Side-chain replacements in a minibinder against an archaeal GAF domain-containing protein

Target, a GAF domain-containing protein from Archaea: MDLKEFARSQMQAACQYLKEKNPKYDWVGFYVLEHGKLKLEAFVGEKTDHVEINLGDGLCSLAVLKNDIVNEYDVKSNPKYLACFPSTQSEIVVPVRYQGEPIGEIDIDSDKKAAFSKEDEAMLSSIADLMAPLVHEFFVK

Starting binder, 73 residues: GISFYEFVHFFILRSYRFFKKRGYKISKELLEIFKKFEALENDENKLEKLKKIITPDFIKKFVDLLKELLKNN

Modelled complex:
């Protein structure tokens, strides 16, 4: 029995639910931090080549290194932005933290500038906290 | 958009569907939670009731029950 199957299924379902319920969420992904790299374990939206991200590149790396939300209102004006899609105008990256340490992240792209409000940040942070034990128990251990 | 509470409702029912489809043995206590959330699907006071049920202590208990289920299957 693949214990990771449950965790991956829930991450995929979370991505799908978030995108379906929030029309401004044009791409939703879930990365797990493994051996200093962010691995894309679930997503909904257009397929991306950024399935593994070395720490140092892009807003996903920045969120891990800061251990904090990165909410970029206008990705085209940010020199640290690593473009996944030409259409993306804003991006939010929410670290999934277990016992205070980042173990993954929720990454959302939008084709609208400044798509992510403080209410989005709060909801996504709470979801990340809910998912953290699942990610820790079945992916990181 | 949705609220965190509506997400938790979705998450719990999706977990139930996953375990039921695969024939996992579900503890009595965990099954009571699944059935409670299933009954709320069409409740006209769904969100208000979810806010009262879904506390930090409830989430910790639910996660602990999930760990036990997966450990025993």
């Amino acid at each position: 029995m693949d214990l990771k199957e449950f965790a991956r299924s829930q991450m995929q379902a979370a991505c799908q639910y978030l995108k379906e319920k929030n029309p401004k969420y044009d791409w939703v992904g879930f990365y797990v931090l493994e051996h200093g790299k962010l691995k894309l374990e679930a997503f909904v939206g257009e397929k991306t080549d950024h399935v593994e991200i070395n720490l140092g590149d892009g807003l996903c790396s920045l969120a891990v290194l800061k251990n904090d939300i990165v909410n970029e209102y206008d990705v085209k004006s940010n020199p640290k932005y690593l473009a996944c899609f030409p259409s993306t105008q804003s991006e939010i990256v929410v670290p999934v933290r277990y016992q205070g340490e980042p173990i993954g992240e929720i990454d959302i792209d939008s084709d609208k500038k400044a798509a992510f409000s403080k209410e989005d940040e709060a909801m996504l942070s709470s979801i990340a906290d809910l998912m953290a034990p699942l990610v820790h128990e079945f992916f990181v251990k | 958009g949705i609220s965190f509470y509506e997400f938790v409702h979705f998450f719990i029912l999706r977990s139930y569907r996953f375990f039921k489809k695969r024939g996992y043995k579900i503890s009595k206590e965990l099954l009571e939670i699944f059935k409670k959330f299933e009954a709320l699907e069409n409740d006209e006071n769904k969100l208000e009731k979810l806010k009262k049920i879904i506390t930090p202590d409830f989430i910790k208990k639910f996660v602990d029950l999930l760990k036990e289920l997966l450990k025993n299957n």

The site is largely helical and hydrophobic, including target F6, A13, A14 and Y17 on one stretch and M123, I127, L130, M131, P133, L134 and F138 on another, with polar S9 and Q10 among them. The binder starts with helix 1 along this surface and helix 4 alongside. All structures here are models, and every verdict on binding comes from a computed assessment of the interface, not an experiment.

1. R22L, in helix 1, is predicted to be strongly advantageous. The arginine's salt bridge with target E5 goes, and leucine makes no steady contact. However, the binder shifts, and its F4 gains a backbone hydrogen bond to target Y17 and packing against M123. The salt bridge may have been holding a less favorable pose. This variant becomes the current lead.

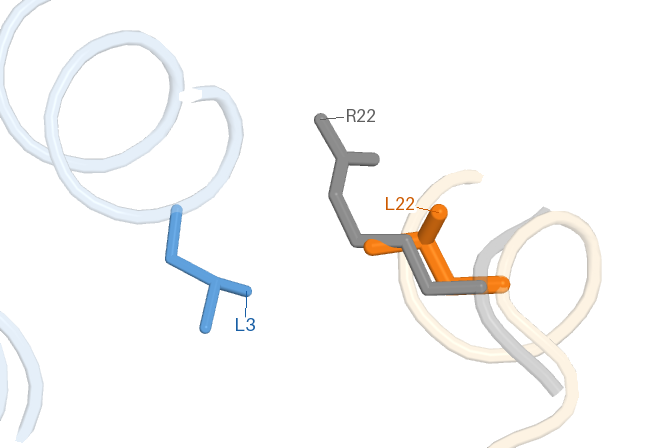
R22L near target L3, with the old binder overlaid on the new pose, the old side chain gray, the new one orange and target residues blue. Throughout, dashed lines are the polar contacts of just the one model drawn; some don't hold up in repeat predictions, and the text doesn't count them.

2. With Y24W in a loop and L70H in helix 4, the binder underperforms in silico. Tryptophan settles against target L3, which tyrosine only grazed. The more polar histidine also moves to L3, abandoning leucine's patch of target P133, E137 and F138. The pose shifts and binder F4 loses its new contacts.

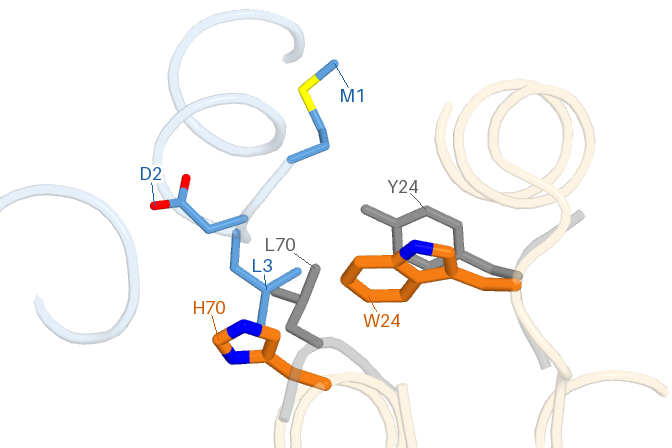
Y24W and L70H with target M1, D2 and L3.

3. F18R in helix 1 and L70F in helix 4 together bring a large predicted loss. Binder F18 lay against target D2, L3 and F6, whereas arginine hydrogen bonds to S9. The new F70 moves toward target M1, L3 and F6 as the binder shifts. Giving up the ring at 18 is a plausible cause, though the pair cannot establish that.

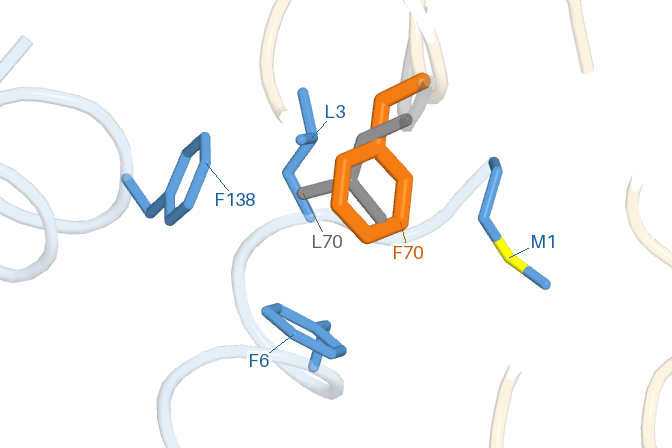
L70F with target M1, L3, F6 and F138.

4. The combination of S15D in helix 1 and L66M in helix 4 outperforms the current lead in silico. Aspartate keeps serine's hydrogen bond to target Q10, and methionine keeps leucine's contact with P133. Binder F19 gains target F6, while binder F11 loses L134. These modest rearrangements do not show which replacement helps. Both are carried forward, joining R22L in the current lead.

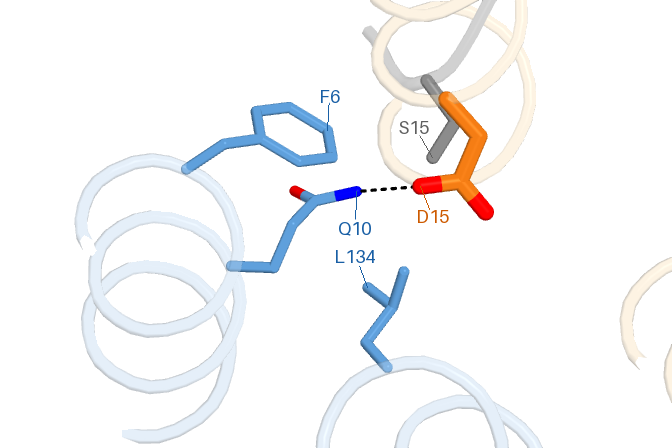
S15D with target F6, Q10 and L134.

5. Pairing F11W in helix 1 with L70I in helix 4 is predicted to be severely damaging. Tryptophan trades target M131 for L134 and loses the backbone hydrogen bond to Q10. Isoleucine leaves target P133, L134 and E137 for L3 and F6. Both residues remain hydrophobic, so the trouble probably lies in shape.

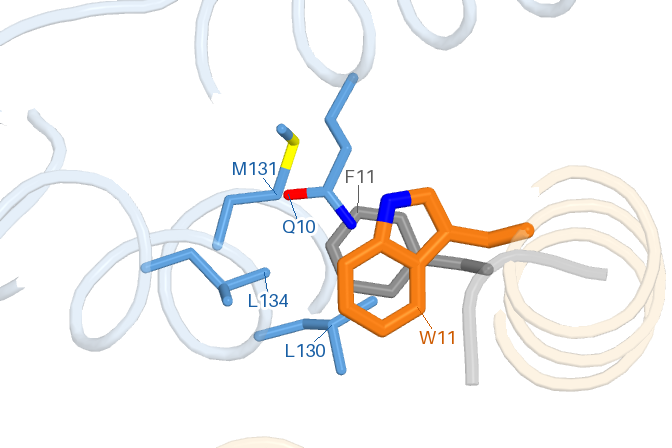
F11W with target Q10, L130, M131 and L134.

6. F11Y in helix 1, with Y24V in the loop, gives a predicted loss. Tyrosine retains the packing on target Q10, L130 and M131, but its hydrogen bond to Q10 is no longer through the backbone. Valine touches target M1 instead of brushing L3 and F138. The pose shifts, and either replacement could be responsible.

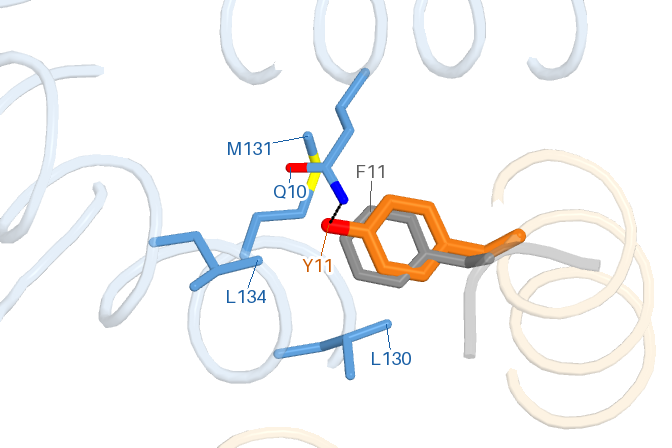
F11Y with target Q10, L130, M131 and L134.

7. D15P in helix 1 and L70F in helix 4 are predicted to be tolerated together. Proline replaces the hydrogen bond to target Q10 with packing on F6 and Q10, and phenylalanine covers the same P133, L134, E137 and F138 as leucine. This suggests that F18R was the main problem in variant 3. With no gain, neither is kept.

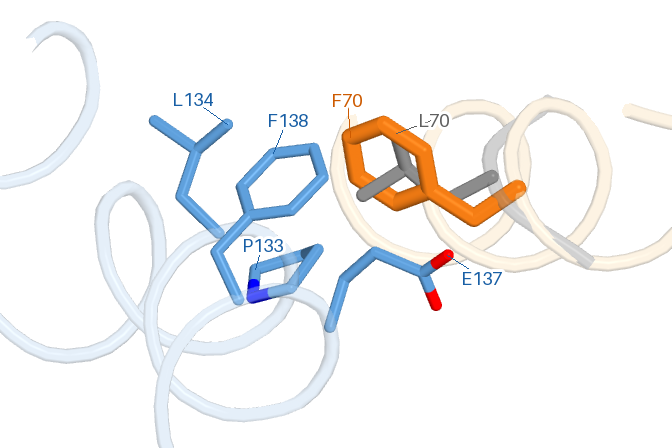
L70F with target P133, L134, E137 and F138.

8. F4P, early in helix 1, underperforms badly in silico. Phenylalanine rested on target M123, S126 and I127, with its backbone bonded to Y17, but proline reaches only S126. Binder F11 also loses target L130 as the pose moves. Proline lacks both a large nonpolar face and a backbone NH, and either could matter.

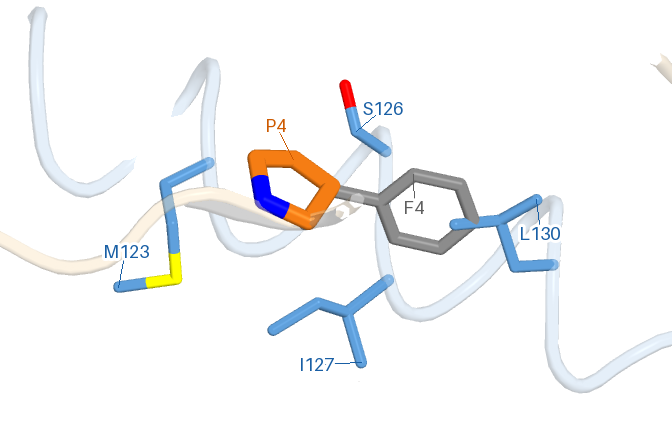
F4P with target M123, S126, I127 and L130.

9. R14E, in helix 1, leaves predicted binding about the same. Arginine's hydrogen bonds to target S9 and Q10 give way to glutamate lying against F6. Since even a charge reversal is tolerated, those bonds appear dispensable. The current lead retains arginine.

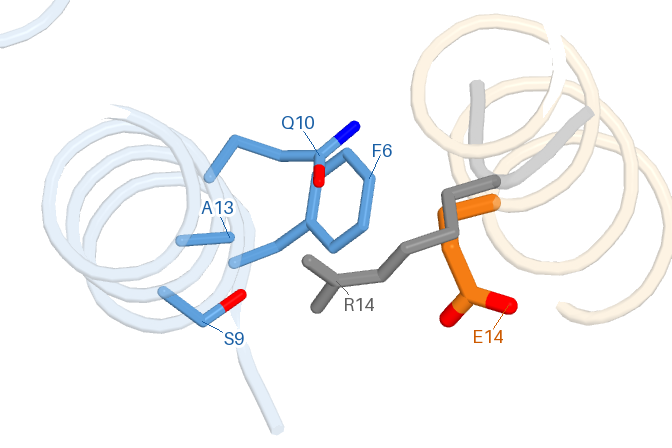
R14E with target F6, S9, Q10 and A13.

10. For F18M, in helix 1, the prediction is a large loss. Methionine still touches target M1 and F6 but misses L3, and the binder shifts, breaking the bond between its F4 and target Y17. A flexible chain seems a poor substitute for a broad, rigid ring here.

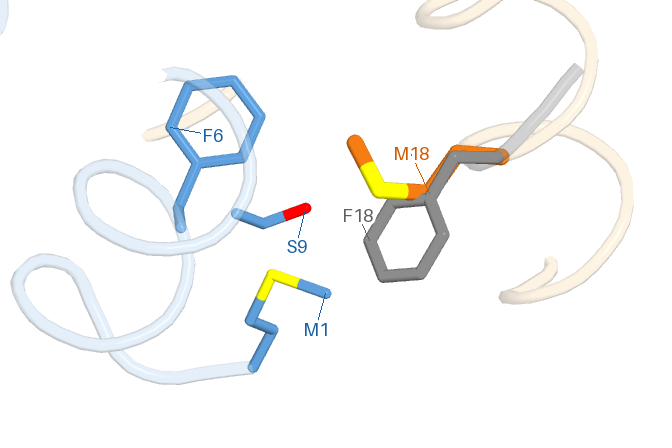
F18M with target M1, F6 and S9.

11. V63Y and K67F, both in helix 4, are predicted to be damaging as a pair. Tyrosine keeps valine's contacts with target L130 and P133, drops D129 and hydrogen bonds to the L130 backbone. Phenylalanine leaves lysine's place on target Y98 and P133 for E137 and F138. The added bulk may be what displaces the binder.

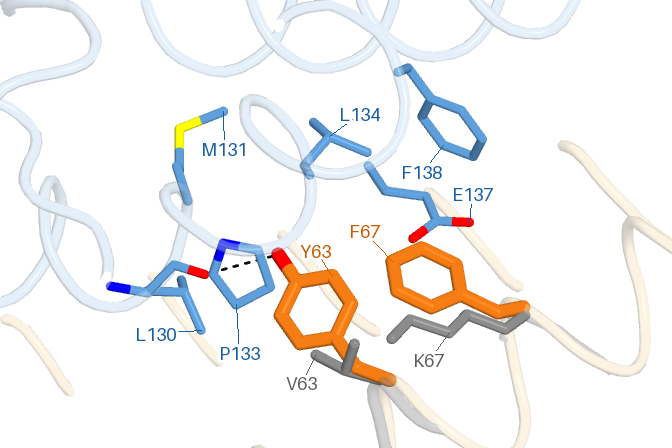
V63Y and K67F with target L130, M131, P133, L134, E137 and F138.

12. F18L, back in helix 1, falls far short of the current lead in silico. Like methionine, leucine keeps target M1 and F6, loses L3 and comes with a shifted pose. Hydrophobicity alone is apparently not enough at this position.

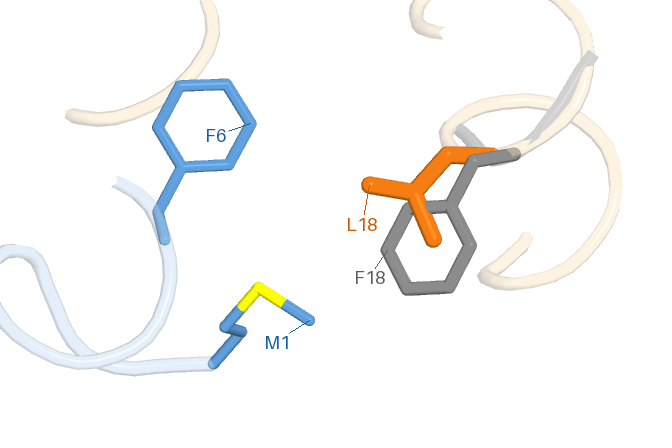
F18L with target M1 and F6.

13. Combining L47D in helix 3 with M66L in helix 4 produces a predicted loss. Position 47 has no steady target contact in either form, while the restored leucine sits on target F6 instead of P133. This fits a preference for methionine at 66, but the new charge could equally disturb the binder's own packing.

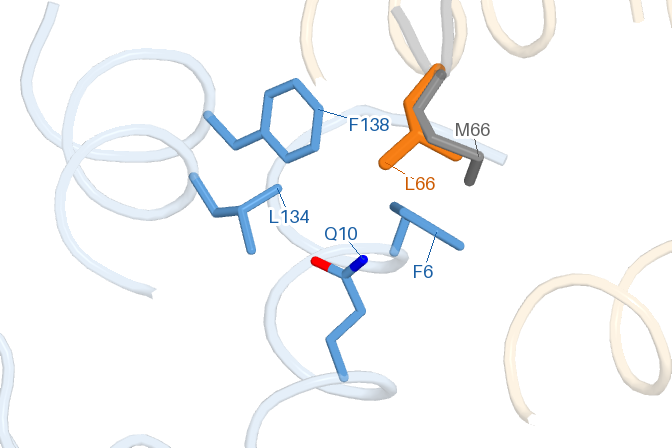
M66L with target F6, Q10, L134 and F138.

14. F18Y in helix 1 plus K67Y in helix 4 is predicted to be tolerated. Binder Y18 preserves the packing on target M1, L3 and F6 and adds hydrogen bonds to the backbone of M1, D2 and L3. Binder Y67 keeps target Y98 and P133 and adds A132 and H136. Retaining a ring at 18 seems to preserve the fit, but the extra contacts bring no net gain, and the current lead stays.

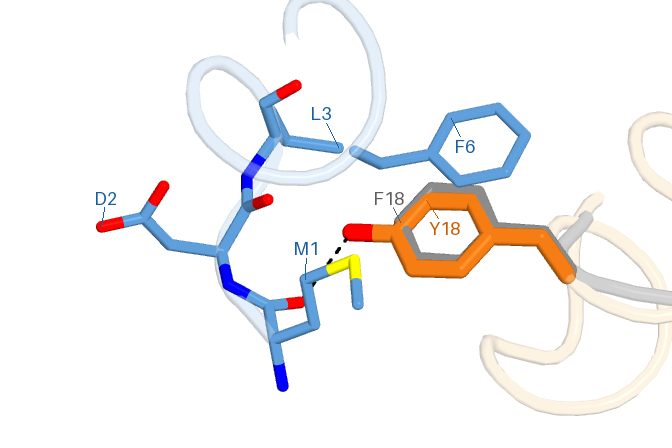
F18Y with target M1, D2, L3 and F6.

15. F18K in helix 1 and Y24S in the loop lead to a steep predicted loss. Lysine, like arginine earlier, gives up the ring's packing for a hydrogen bond to target S9, and serine makes no steady contact. This agrees with an aromatic preference at 18, although serine may contribute.

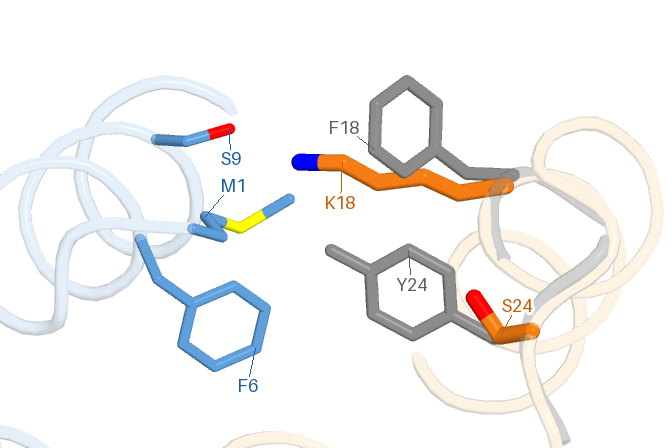
F18K and Y24S with target M1, F6 and S9.

16. K67Q, in helix 4, makes no appreciable difference in silico and is not adopted. Glutamine lies against target Y98 and P133 just as lysine does, so the positive charge looks unnecessary.

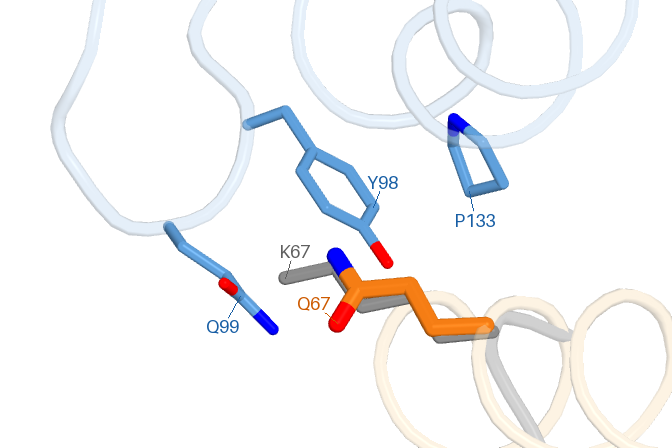
K67Q with target Y98, Q99 and P133.

17. F18M in helix 1, now with I59V in helix 4, is predicted to be very damaging. Methionine again misses target L3, while the shorter valine keeps isoleucine's contact with L130. F18M alone gives a large loss, so this says little about valine.

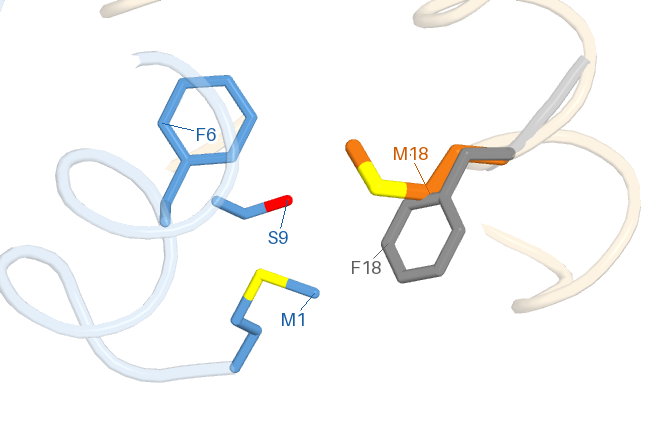
F18M with target M1, F6 and S9.

18. F4G, early in helix 1, causes a large predicted loss. Glycine only skims target S126, I127 and L130, the bond to Y17 disappears, and the pose shifts. Glycine does have a backbone NH, so the missing ring is the simplest explanation shared with proline, though both are also poor helix formers.

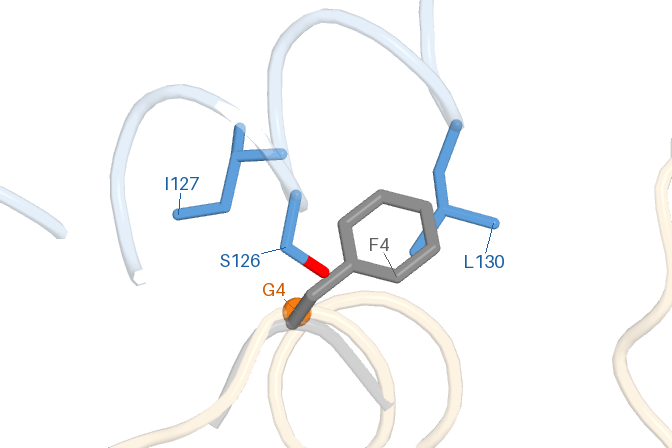
F4G with target S126, I127 and L130.

19. With F11Q and F18M, both in helix 1, the design underperforms by a wide margin in silico. Glutamine hydrogen bonds to the backbone of target Q10 but gives up the packing on Q10, L130 and M131, and methionine loses L3. Glutamine looks ill suited to that greasy patch, but F18M could account for the outcome by itself.

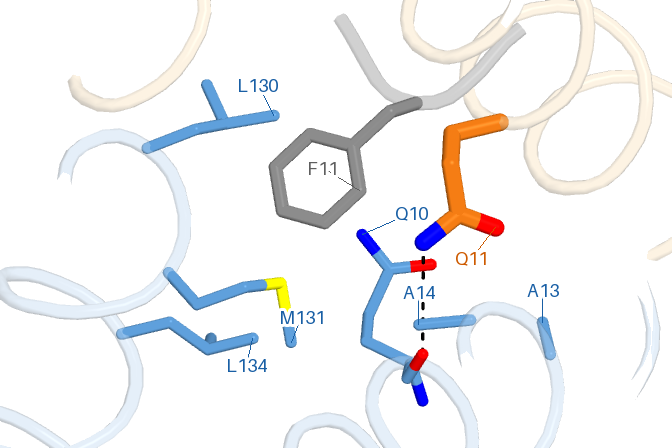
F11Q with target Q10, A13, A14, L130, M131 and L134.

The best design overall is variant 4, carrying S15D, R22L and L66M. It far outperforms the start in silico, and its interface is confidently predicted.

Final binder: GISFYEFVHFFILRDYRFFKKLGYKISKELLEIFKKFEALENDENKLEKLKKIITPDFIKKFVDLMKELLKNN

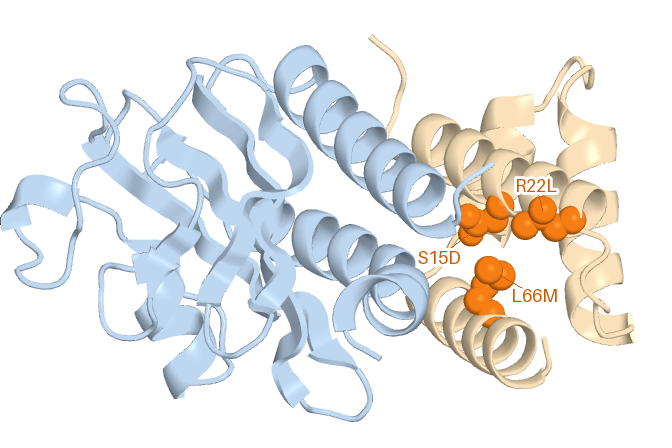
The final complex, with the target pale blue, the binder pale orange and the side chains that differ from the start as orange spheres.

The predictions favor a row of aromatic side chains along binder helix 1. The clearest cases are F4, on target M123, S126 and I127, and phenylalanine or tyrosine at 18, on target M1, L3 and F6. Binder F11, on target Q10, L130 and M131, also looks worth keeping, though it is only ever replaced alongside another residue. Binder F7 and F19 complete the row but are untested. Helix 4 adds nonpolar cover, with V63 and M66 on target P133 and leucine or phenylalanine at 70 reaching L134 and F138.

Leucine is favored over arginine at binder 22, despite the lost salt bridge, and aspartate at 15 is favored in combination with M66. Positions 14 and 67 accept a change of charge. The things to avoid are proline or glycine at 4, nonaromatic residues at 18, and trading a ring's packing for a hydrogen bond. Every predicted loss comes with a shifted pose in which binder F4's backbone bond to target Y17 is gone, making that bond a useful sign of the favored fit.